# Minibinder design against a Chloroflexota DUF2478 domain-containing protein

Target, a DUF2478 domain-containing protein from Chloroflexota (possibly one domain of it): MTYHLGHALPLYALTGPRGAGKTTFCRRLIDLARMAGRDVAGVISPAVVEQGARMGFDVEAIRTAERRIFGRAAPAAGLEIALGRWFFSPATLAWGNHILSTSCPCDALIVDEIGPLELLRGEGWTAALDILRAGDYRIALVVVRPELLDAAHATLPIARCFDVQSDHDKNQLLALFTG

Starting binder: MSEEERRRREREERREELKAMLRDAIKILRDFVRNPVSGPEAVEEIMRKVLNVIFELDDDDDDVFDDPEFARLFRRVIKLFPEVRRKIERERRR

Predicted starting complex, target first:
């Protein structure tokens, strides 16, 4: 386990309301960090949207761009975990945790998104919680909904939270990820 | 009653129902933290209900977190989750 002696871990949160472009901004961070020569790892969770309605979620491994179905609004084979109105894939959960468990060391670690399963139950992306605490990265970013920020601070050693709706905050994150 | 007024009334009723659920959750969770004489099953059920609400709110146009009372009740429930979860885990590992 690696710690930054006398300093907070370089672990940051990105927050903002649904549809404010958090995942889109993560993709921009990934692209620009890679152009700067950085090894970027982790997962992003693109929403599946049809005509303005969210129909589901996928998981994409950052290093490989491999993308798998994670959740949908209706039950189906392989979508057995029901939570709210969503049905999630245990196989994709296991796959994503494997991707996460092999992400570090890296220059930049991005986890989009850490949610109520992780923060309230200690379930879901459990490998992400482990590697984010271990600190074996130059910089890390977790995406967290605004209403869960207090829980995220209690669960993870987040040094600072950035707002996706703030151009100033986004410019600071871009500088951190590319510098 | 107009359609807009009916939808507004339904949203207000839903907000009051959610606040009532959160007040119940606080009571159940706090009682368990203080005196965990009952099994964890009822506590896990109320925690599951709270999780389901959070996932449902993610799809909803009504931003209930604009209601200061809802926001305060929600924070209290969330602060209790880690302590409750630790106590449940200790009881099961015994």
């Amino acid at each position: 386990m690696t710690y930054h002696l006398g300093h907070a871990l370089p672990l940051y949160a990105l927050t903002g309301p649904r549809g404010a472009g958090k995942t889109t901004f993560c993709r921009r961070l990934i692209d620009l960090a890679r152009m700067a020569g950085r090894d970027v790892a982790g997962v992003i969770s693109p929403a599946v949207v049809e005509q303005g309605a969210r129909m589901g979620f996928d998981v994409e491994a950052i290093r490989t761009a491999e993308r798998r179905i994670f959740g949908r609004a209706a039950p189906a084979a392989g979508l057995e975990i029901a939570l709210g109105r969503w049905f999630f894939s245990p196989a994709t959960l296991a796959w994503g945790n494997h991707i996460l468990s092999t992400s570090c060391p890296c220059d930049a670690l991005i986890v989009d998104e850490i949610g109520p399963l992780e923060l309230l139950r200690g379930e879901g992306w459990t490998a992400a919680l482990d590697i984010l605490r271990a600190g074996d990265y130059r910089i890390a970013l977790v995406v967290v909904r605004p209403e869960l920020l207090d829980a995220a601070h209690a669960t993870l050693p987040i040094a600072r939270c950035f707002d996706v709706q703030s151009d100033h905050d986004k410019n600071q994150l871009l500088a951190l990820f590319t510098g | 009653m107009s359609e807009e007024e009916r939808r507004r009334r339904e949203r207000e009723e839903r907000r009051e129902e959610l606040k009532a659920m959160l007040r119940d959750a606080i009571k159940i969770l706090r009682d368990f933290v203080r005196n965990p004489v009952s099994g964890p099953e009822a506590v896990e059920e109320i925690m599951r209900k709270v999780l389901n609400v959070i996932f449902e709110l993610d799809d909803d146009d009504d931003d209930v977190f604009d209601d200061p009372e809802f926001a305060r009740l929600f924070r209290r429930v969330i602060k209790l989750f880690p302590e409750v979860r630790r106590k449940i885990e200790r009881e099961r590992r015994r």

All structures and effects of sequence changes here come from computational prediction, not measurement.

## Round 1

The swap p.Ile78Val, in binder helix 3, leaves computed binding essentially unchanged. Valine is one carbon smaller than isoleucine but still rests against the target's Leu120, so the contact apparently tolerates a little less bulk. The starting design remains the current lead.

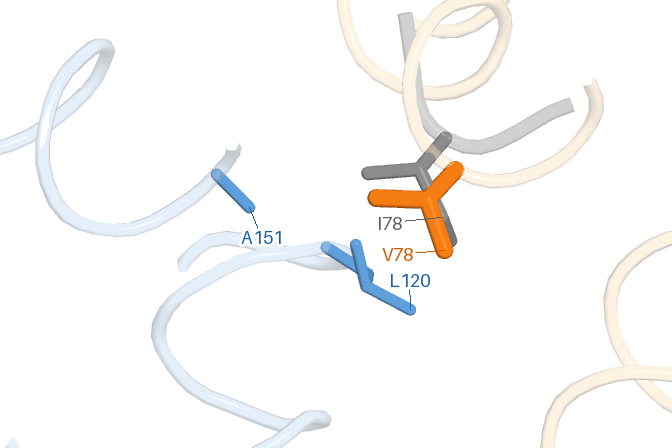
The p.Ile78Val swap near Leu120 and Ala151, with the old side chain gray, the new one orange and target residues blue. Here and below, any dashes link polar atoms that lie close in one sampled model; only those that persist from model to model count as bonds in the text.

## Round 2

With p.Ile54Leu/p.Phe74Ile, predicted binding holds level. In helix 2, Leu54 keeps isoleucine's contact with target Pro116 and its backbone hydrogen bond to target Arg145. In helix 3, Ile74 retains the target's Glu147 but loses Leu148; binder Ile78 now reaches both, perhaps compensating. Binder Asp58 loses its salt bridge to target Arg54. Neither swap is kept.

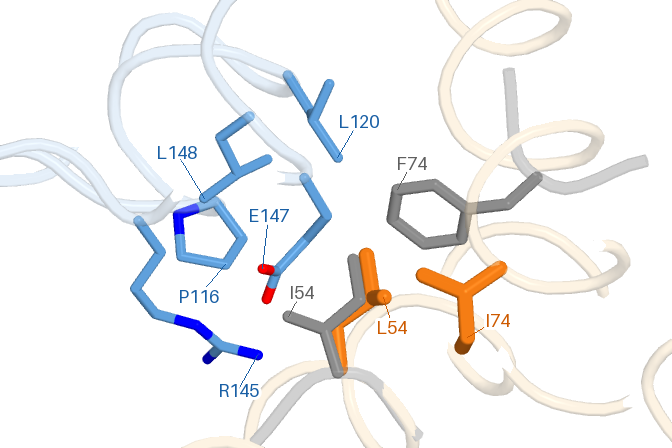
The p.Ile54Leu/p.Phe74Ile swaps with target Pro116, Leu120, Arg145, Glu147 and Leu148.

## Round 3

The helix 2 pair p.Leu51Ile/p.Phe55Tyr is predicted to bind more tightly. Ile51 touches the target's Arg121, giving up leucine's contacts with Pro116 and Leu120. Tyr55 leaves target Trp86 but stays against Leu83, Phe88 and Pro116, and hydrogen-bonds to the Leu117 backbone. A ring tipped with a hydroxyl plausibly suits a greasy patch with a backbone partner at its edge, though the swaps are not tested separately. Both enter the current lead.

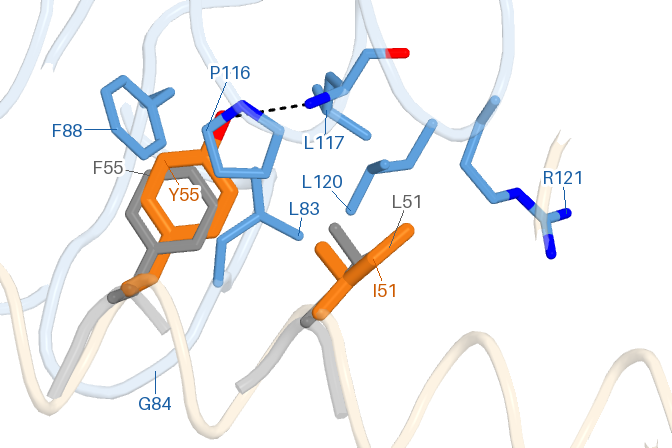
The p.Leu51Ile/p.Phe55Tyr swaps with target residues including Leu83, Pro116, Leu117 and Arg121.

## Round 4

Computed binding goes down with p.Tyr55Trp/p.Lys79Gln. The larger Trp55 adds contacts with the target's Phe57 and Trp86, and binder Ile51 reaches target Pro116, but the hydrogen bond to target Leu117 disappears. Binder position 79, in helix 3, has no lasting target contact with either side chain. The missing bond may matter more than the added surface, although Gln79 cannot be cleared of blame. The pair is dropped.

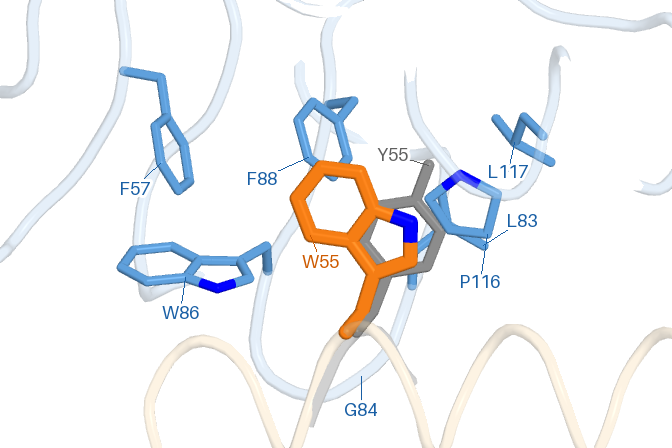
The p.Tyr55Trp swap among target Phe57, Leu83, Trp86, Phe88, Pro116 and Leu117.

## Round 5

After p.Asn52Gln, in helix 2, the binder is predicted to bind more weakly. Glutamine preserves asparagine's hydrogen bond to the target's Gly84 backbone and leans on Leu83 instead of Gly84. Binder Ile51 gains target Pro116, while binder Tyr55 loses its bond to target Leu117. In this background, the longer amide may nudge the helix out of its preferred seat. Asn52 stays.

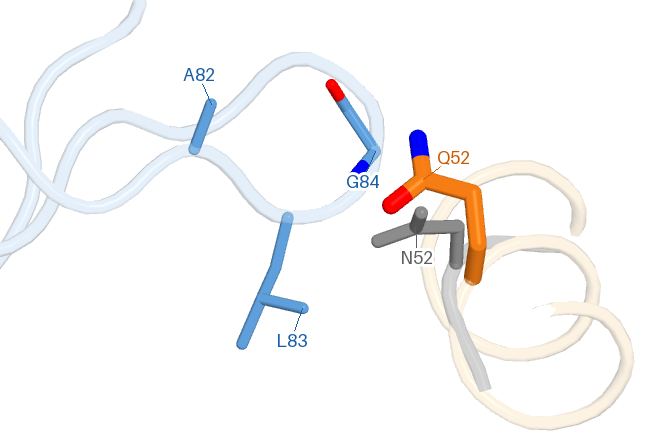
The p.Asn52Gln swap beside target Ala82, Leu83 and Gly84.

## Round 6

For p.Glu56Ser/p.Asp62Asn, computed binding goes up. In helix 2, Glu56 lies against target Gly84, whereas the small Ser56 hydrogen-bonds to the target's Arg85 backbone. In the following loop, Asp62 has no stable partner, but Asn62 meets target Pro17 and Arg18 and bonds to the Arg18 backbone.

Nearby, binder Leu57 engages target Arg18 and binder Tyr55 gains a backbone bond to target Trp86. Binder Asp58 loses its backbone bonds to target Arg18 and Arg54, plus the Arg54 salt bridge. Neutral polar groups may fit these target loops better than acids do, but credit cannot be divided. Both swaps join the current lead.

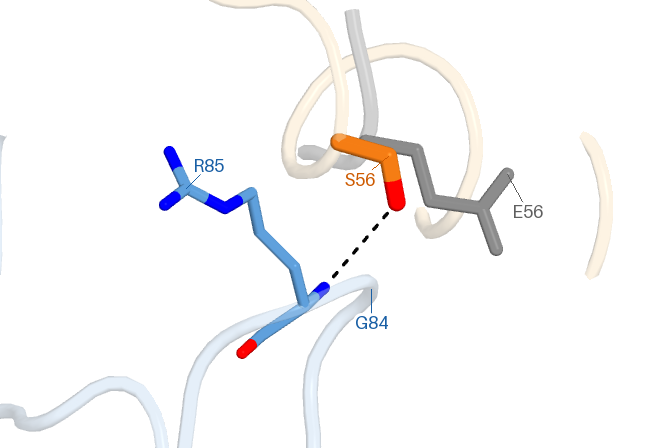
The p.Glu56Ser swap beside target Gly84 and Arg85.

## Round 7

The swaps p.Ser56Gln/p.Arg75Leu send computed binding down. Gln56 keeps the bond to the target's Arg85 backbone and presses against Gly84 and Arg85, while binder Asn52 loses its close packing with Gly84. Binder position 75, in helix 3, only grazes target Asp150 before and after. Crowding at 56 or removal of a positive charge near Asp150 could be responsible. Neither swap is carried forward.

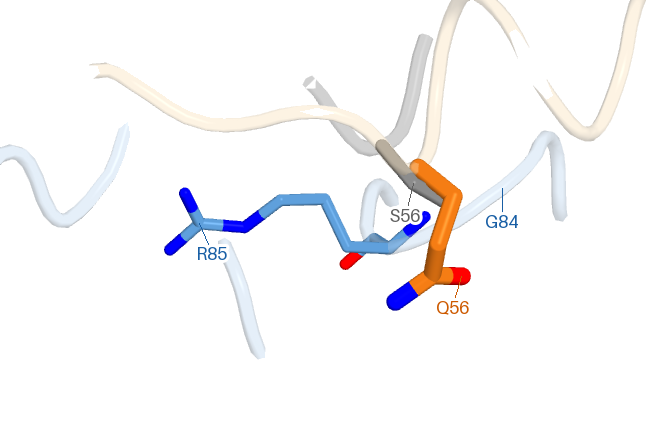
The p.Ser56Gln swap next to target Gly84 and Arg85.

## Round 8

The p.Asn52Phe/p.Asn62Ser variant is predicted to bind much more weakly. Phe52 touches target Gly84, but its ring cannot hydrogen-bond to the backbone. The shorter Ser62 loses hold of target Pro17 and Arg18. Binder Ser56 also loses its bond to target Arg85, and binder Leu57 and Asp59 no longer lie against target Arg18. The polar network seems to loosen broadly, with either swap a possible cause. Both asparagines stay.

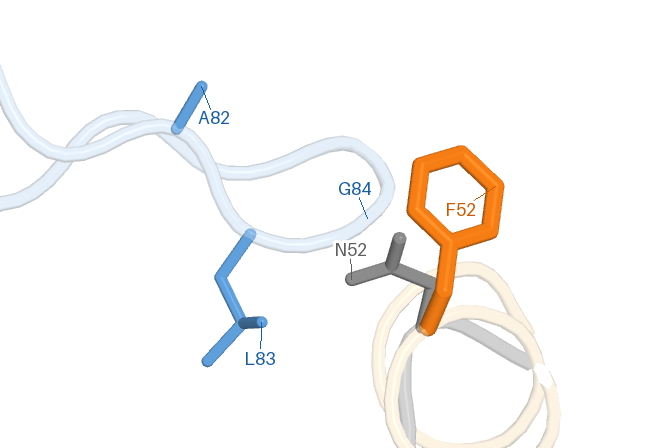
The p.Asn52Phe swap with target Ala82, Leu83 and Gly84.

## Round 9

Computed binding goes down sharply with p.Phe65Ile, in the loop between helices 2 and 3. Phe65 sits against the target's Glu147, whereas isoleucine merely brushes Glu147 and Arg18. Binder Asn62 also loses target Pro17. The broad, flat ring may both cover the glutamate's carbon chain and brace the binder loop, which hydrophobicity alone apparently cannot do. Phe65 is retained.

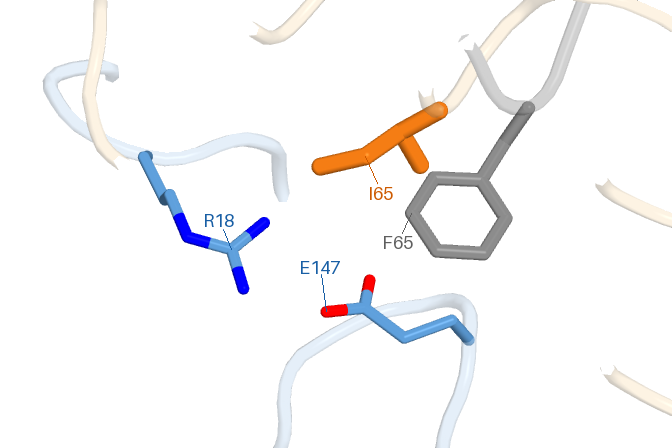
The p.Phe65Ile swap near target Arg18 and Glu147.

## Round 10

With p.Asp58Leu, near the end of helix 2, the design is predicted to bind more tightly. Asp58 by now only skims the target's Arg18 and Arg85. Leucine instead nestles against target Pro116, Arg145, Glu147 and Leu148, with a backbone hydrogen bond to Arg145. Proline, leucine and the carbon stems of charged residues offer a nonpolar surface that probably suits it better than a carboxylate.

The surrounding contacts shift too. Binder Glu44 forms a salt bridge with target Arg121, and binder Asp59 gains one with target Arg85, plus a backbone bond to Arg18. Binder Asn52 loses its packing on target Gly84, and the bonds from binder Tyr55 and Ser56 to target Trp86 and Arg85 lapse. Leu58 joins the current lead.

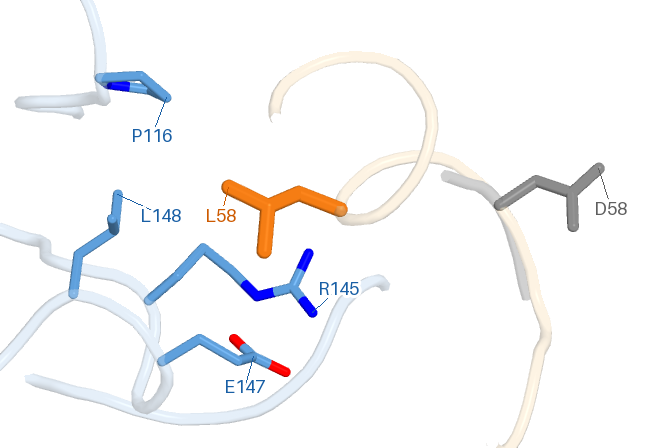
The p.Asp58Leu swap with target Pro116, Arg145, Glu147 and Leu148, the old binder overlaid on the new pose.

## Round 11

The helix 3 swap p.Arg85Lys makes no appreciable difference to computed binding. The binder's Arg85 hydrogen-bonds to the target's Leu120 backbone and lies along Arg121; lysine bonds to the Arg121 backbone instead. Either long, positive side chain seems able to find a backbone oxygen here. The current lead keeps arginine.

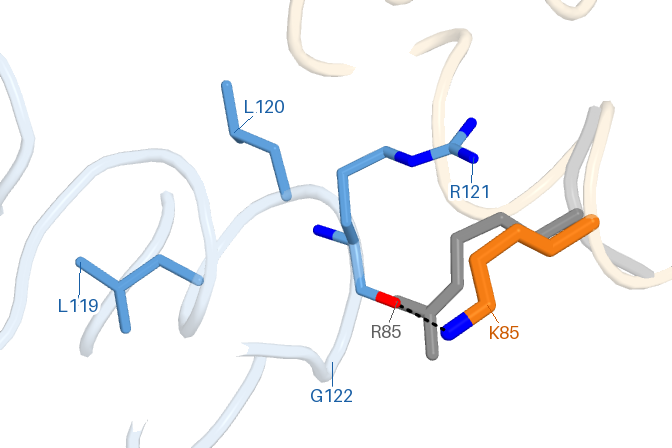
The p.Arg85Lys swap beside target Leu119, Leu120, Arg121 and Gly122.

## Round 12

Predicted binding stays about the same for p.Asn52Gln/p.Arg85Lys. Gln52 keeps the bond to the target's Gly84 backbone, adds one to Ala82 and touches Leu83. Binder Lys85 repeats its switch from target Leu120 to Arg121. Unlike in round 5, binder Tyr55 keeps its bond to target Leu117, which may explain why glutamine is tolerated in this background. Neither swap is adopted.

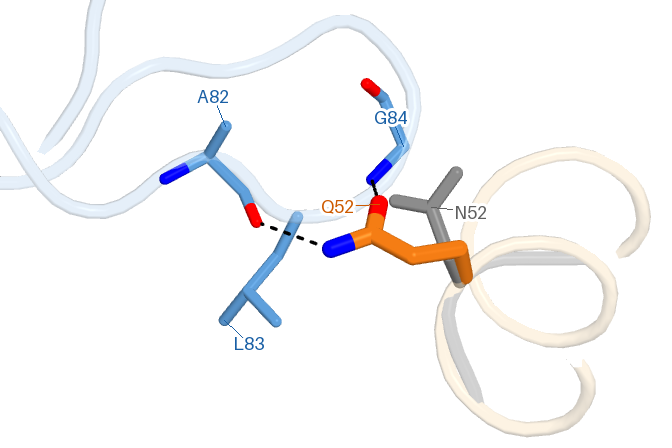
The p.Asn52Gln swap against target Ala82, Leu83 and Gly84.

## Round 13

With p.Glu91Leu, computed binding is effectively flat. Neither side chain, late in helix 3, makes a persistent target contact, so the added hydrophobic surface presumably has nothing to cover. Glu91 stays.

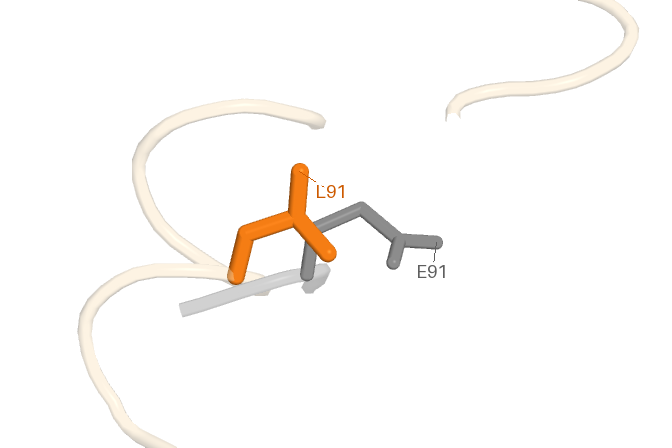
The p.Glu91Leu swap, with no target residue near enough to draw.

## Round 14

The pair p.Ser56Lys/p.Phe65Lys is predicted to bind far more weakly. Lys56 rests on target Gly84, which serine only grazes. Lys65 touches target Pro146 and Glu147 and makes a backbone bond to Glu147, but no salt bridge. Binder Asn62 regains target Pro17 and Arg18, and binder Val64 reaches Glu147, while binder Ile51 and Phe74 lose target Pro116 and Glu147, respectively. Losing the ring at 65 would fit round 9, though Lys56 may contribute. Both swaps are discarded.

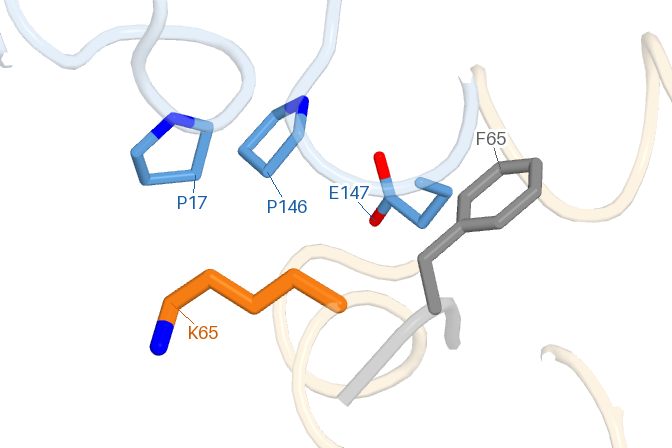
The p.Phe65Lys swap with target Pro17, Pro146 and Glu147, the old binder overlaid on the new pose.

## Round 15

Computed binding goes down for p.Asp59Glu/p.Ile78Val. At the end of helix 2, the longer Glu59 keeps aspartate's bonds to target Arg18 and Trp86, but leaves target Arg85 and forms its salt bridge with Arg54 instead. Val78 touches target Ala151 as well as Leu120, and binder Phe74 loses target Glu147. Since valine was neutral in round 1, the redirected acid is the likelier cause, though the background has changed. The current lead stands.

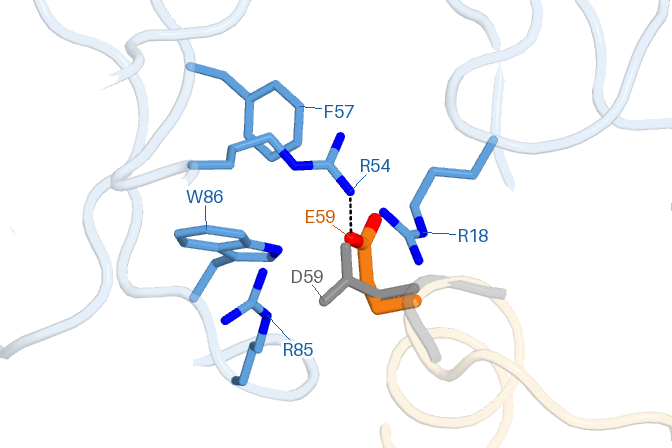
The p.Asp59Glu swap among target Arg18, Arg54, Phe57, Arg85 and Trp86.

## The final design and what the target wants

The best design comes from round 10 and carries p.Leu51Ile/p.Phe55Tyr/p.Glu56Ser/p.Asp58Leu/p.Asp62Asn. It is predicted to bind much more tightly than the start, with a confidently modelled interface.

Final binder: MSEEERRRREREERREELKAMLRDAIKILRDFVRNPVSGPEAVEEIMRKVINVIYSLLDDDNDVFDDPEFARLFRRVIKLFPEVRRKIERERRR

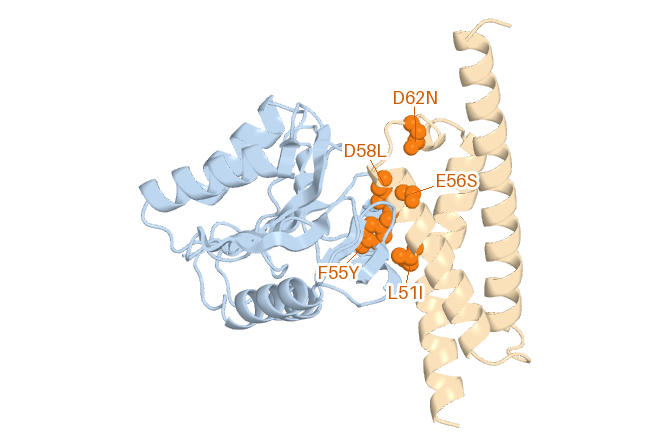
The final complex, with the target pale blue, the binder pale orange and side chains changed from the start as orange spheres.

The predictions favor a nonpolar center over the target's Pro116, Leu120 and Leu148, supplied by aliphatic residues at binder positions 51, 54, 58 and 78, together with Phe81. Leucine over aspartate at 58 is the one gain traced to a single swap. They also favor Tyr55, which combines packing with a bond to the target's Leu117 backbone, and Phe65 against target Glu147, which binder Phe74 also touches.

Around that center, they favor polar groups of suitable reach: binder Asn52 for the target's Gly84 backbone, Asp59 for target Arg85 and Trp86, and Glu44 for target Arg121. Arginine or lysine serves at binder position 85. Ser56 and Asn62 improve computed binding as a pair, although neither holds a firm contact in the final model.

Above all, the predictions argue against replacing the ring at 65. Less certainly, because these swaps came in pairs, they disfavor phenylalanine at 52, tryptophan at 55, long side chains at 56, glutamate at 59 and serine at 62. Extra contacts alone do not guarantee tighter predicted binding, especially when an existing hydrogen bond or salt bridge is displaced.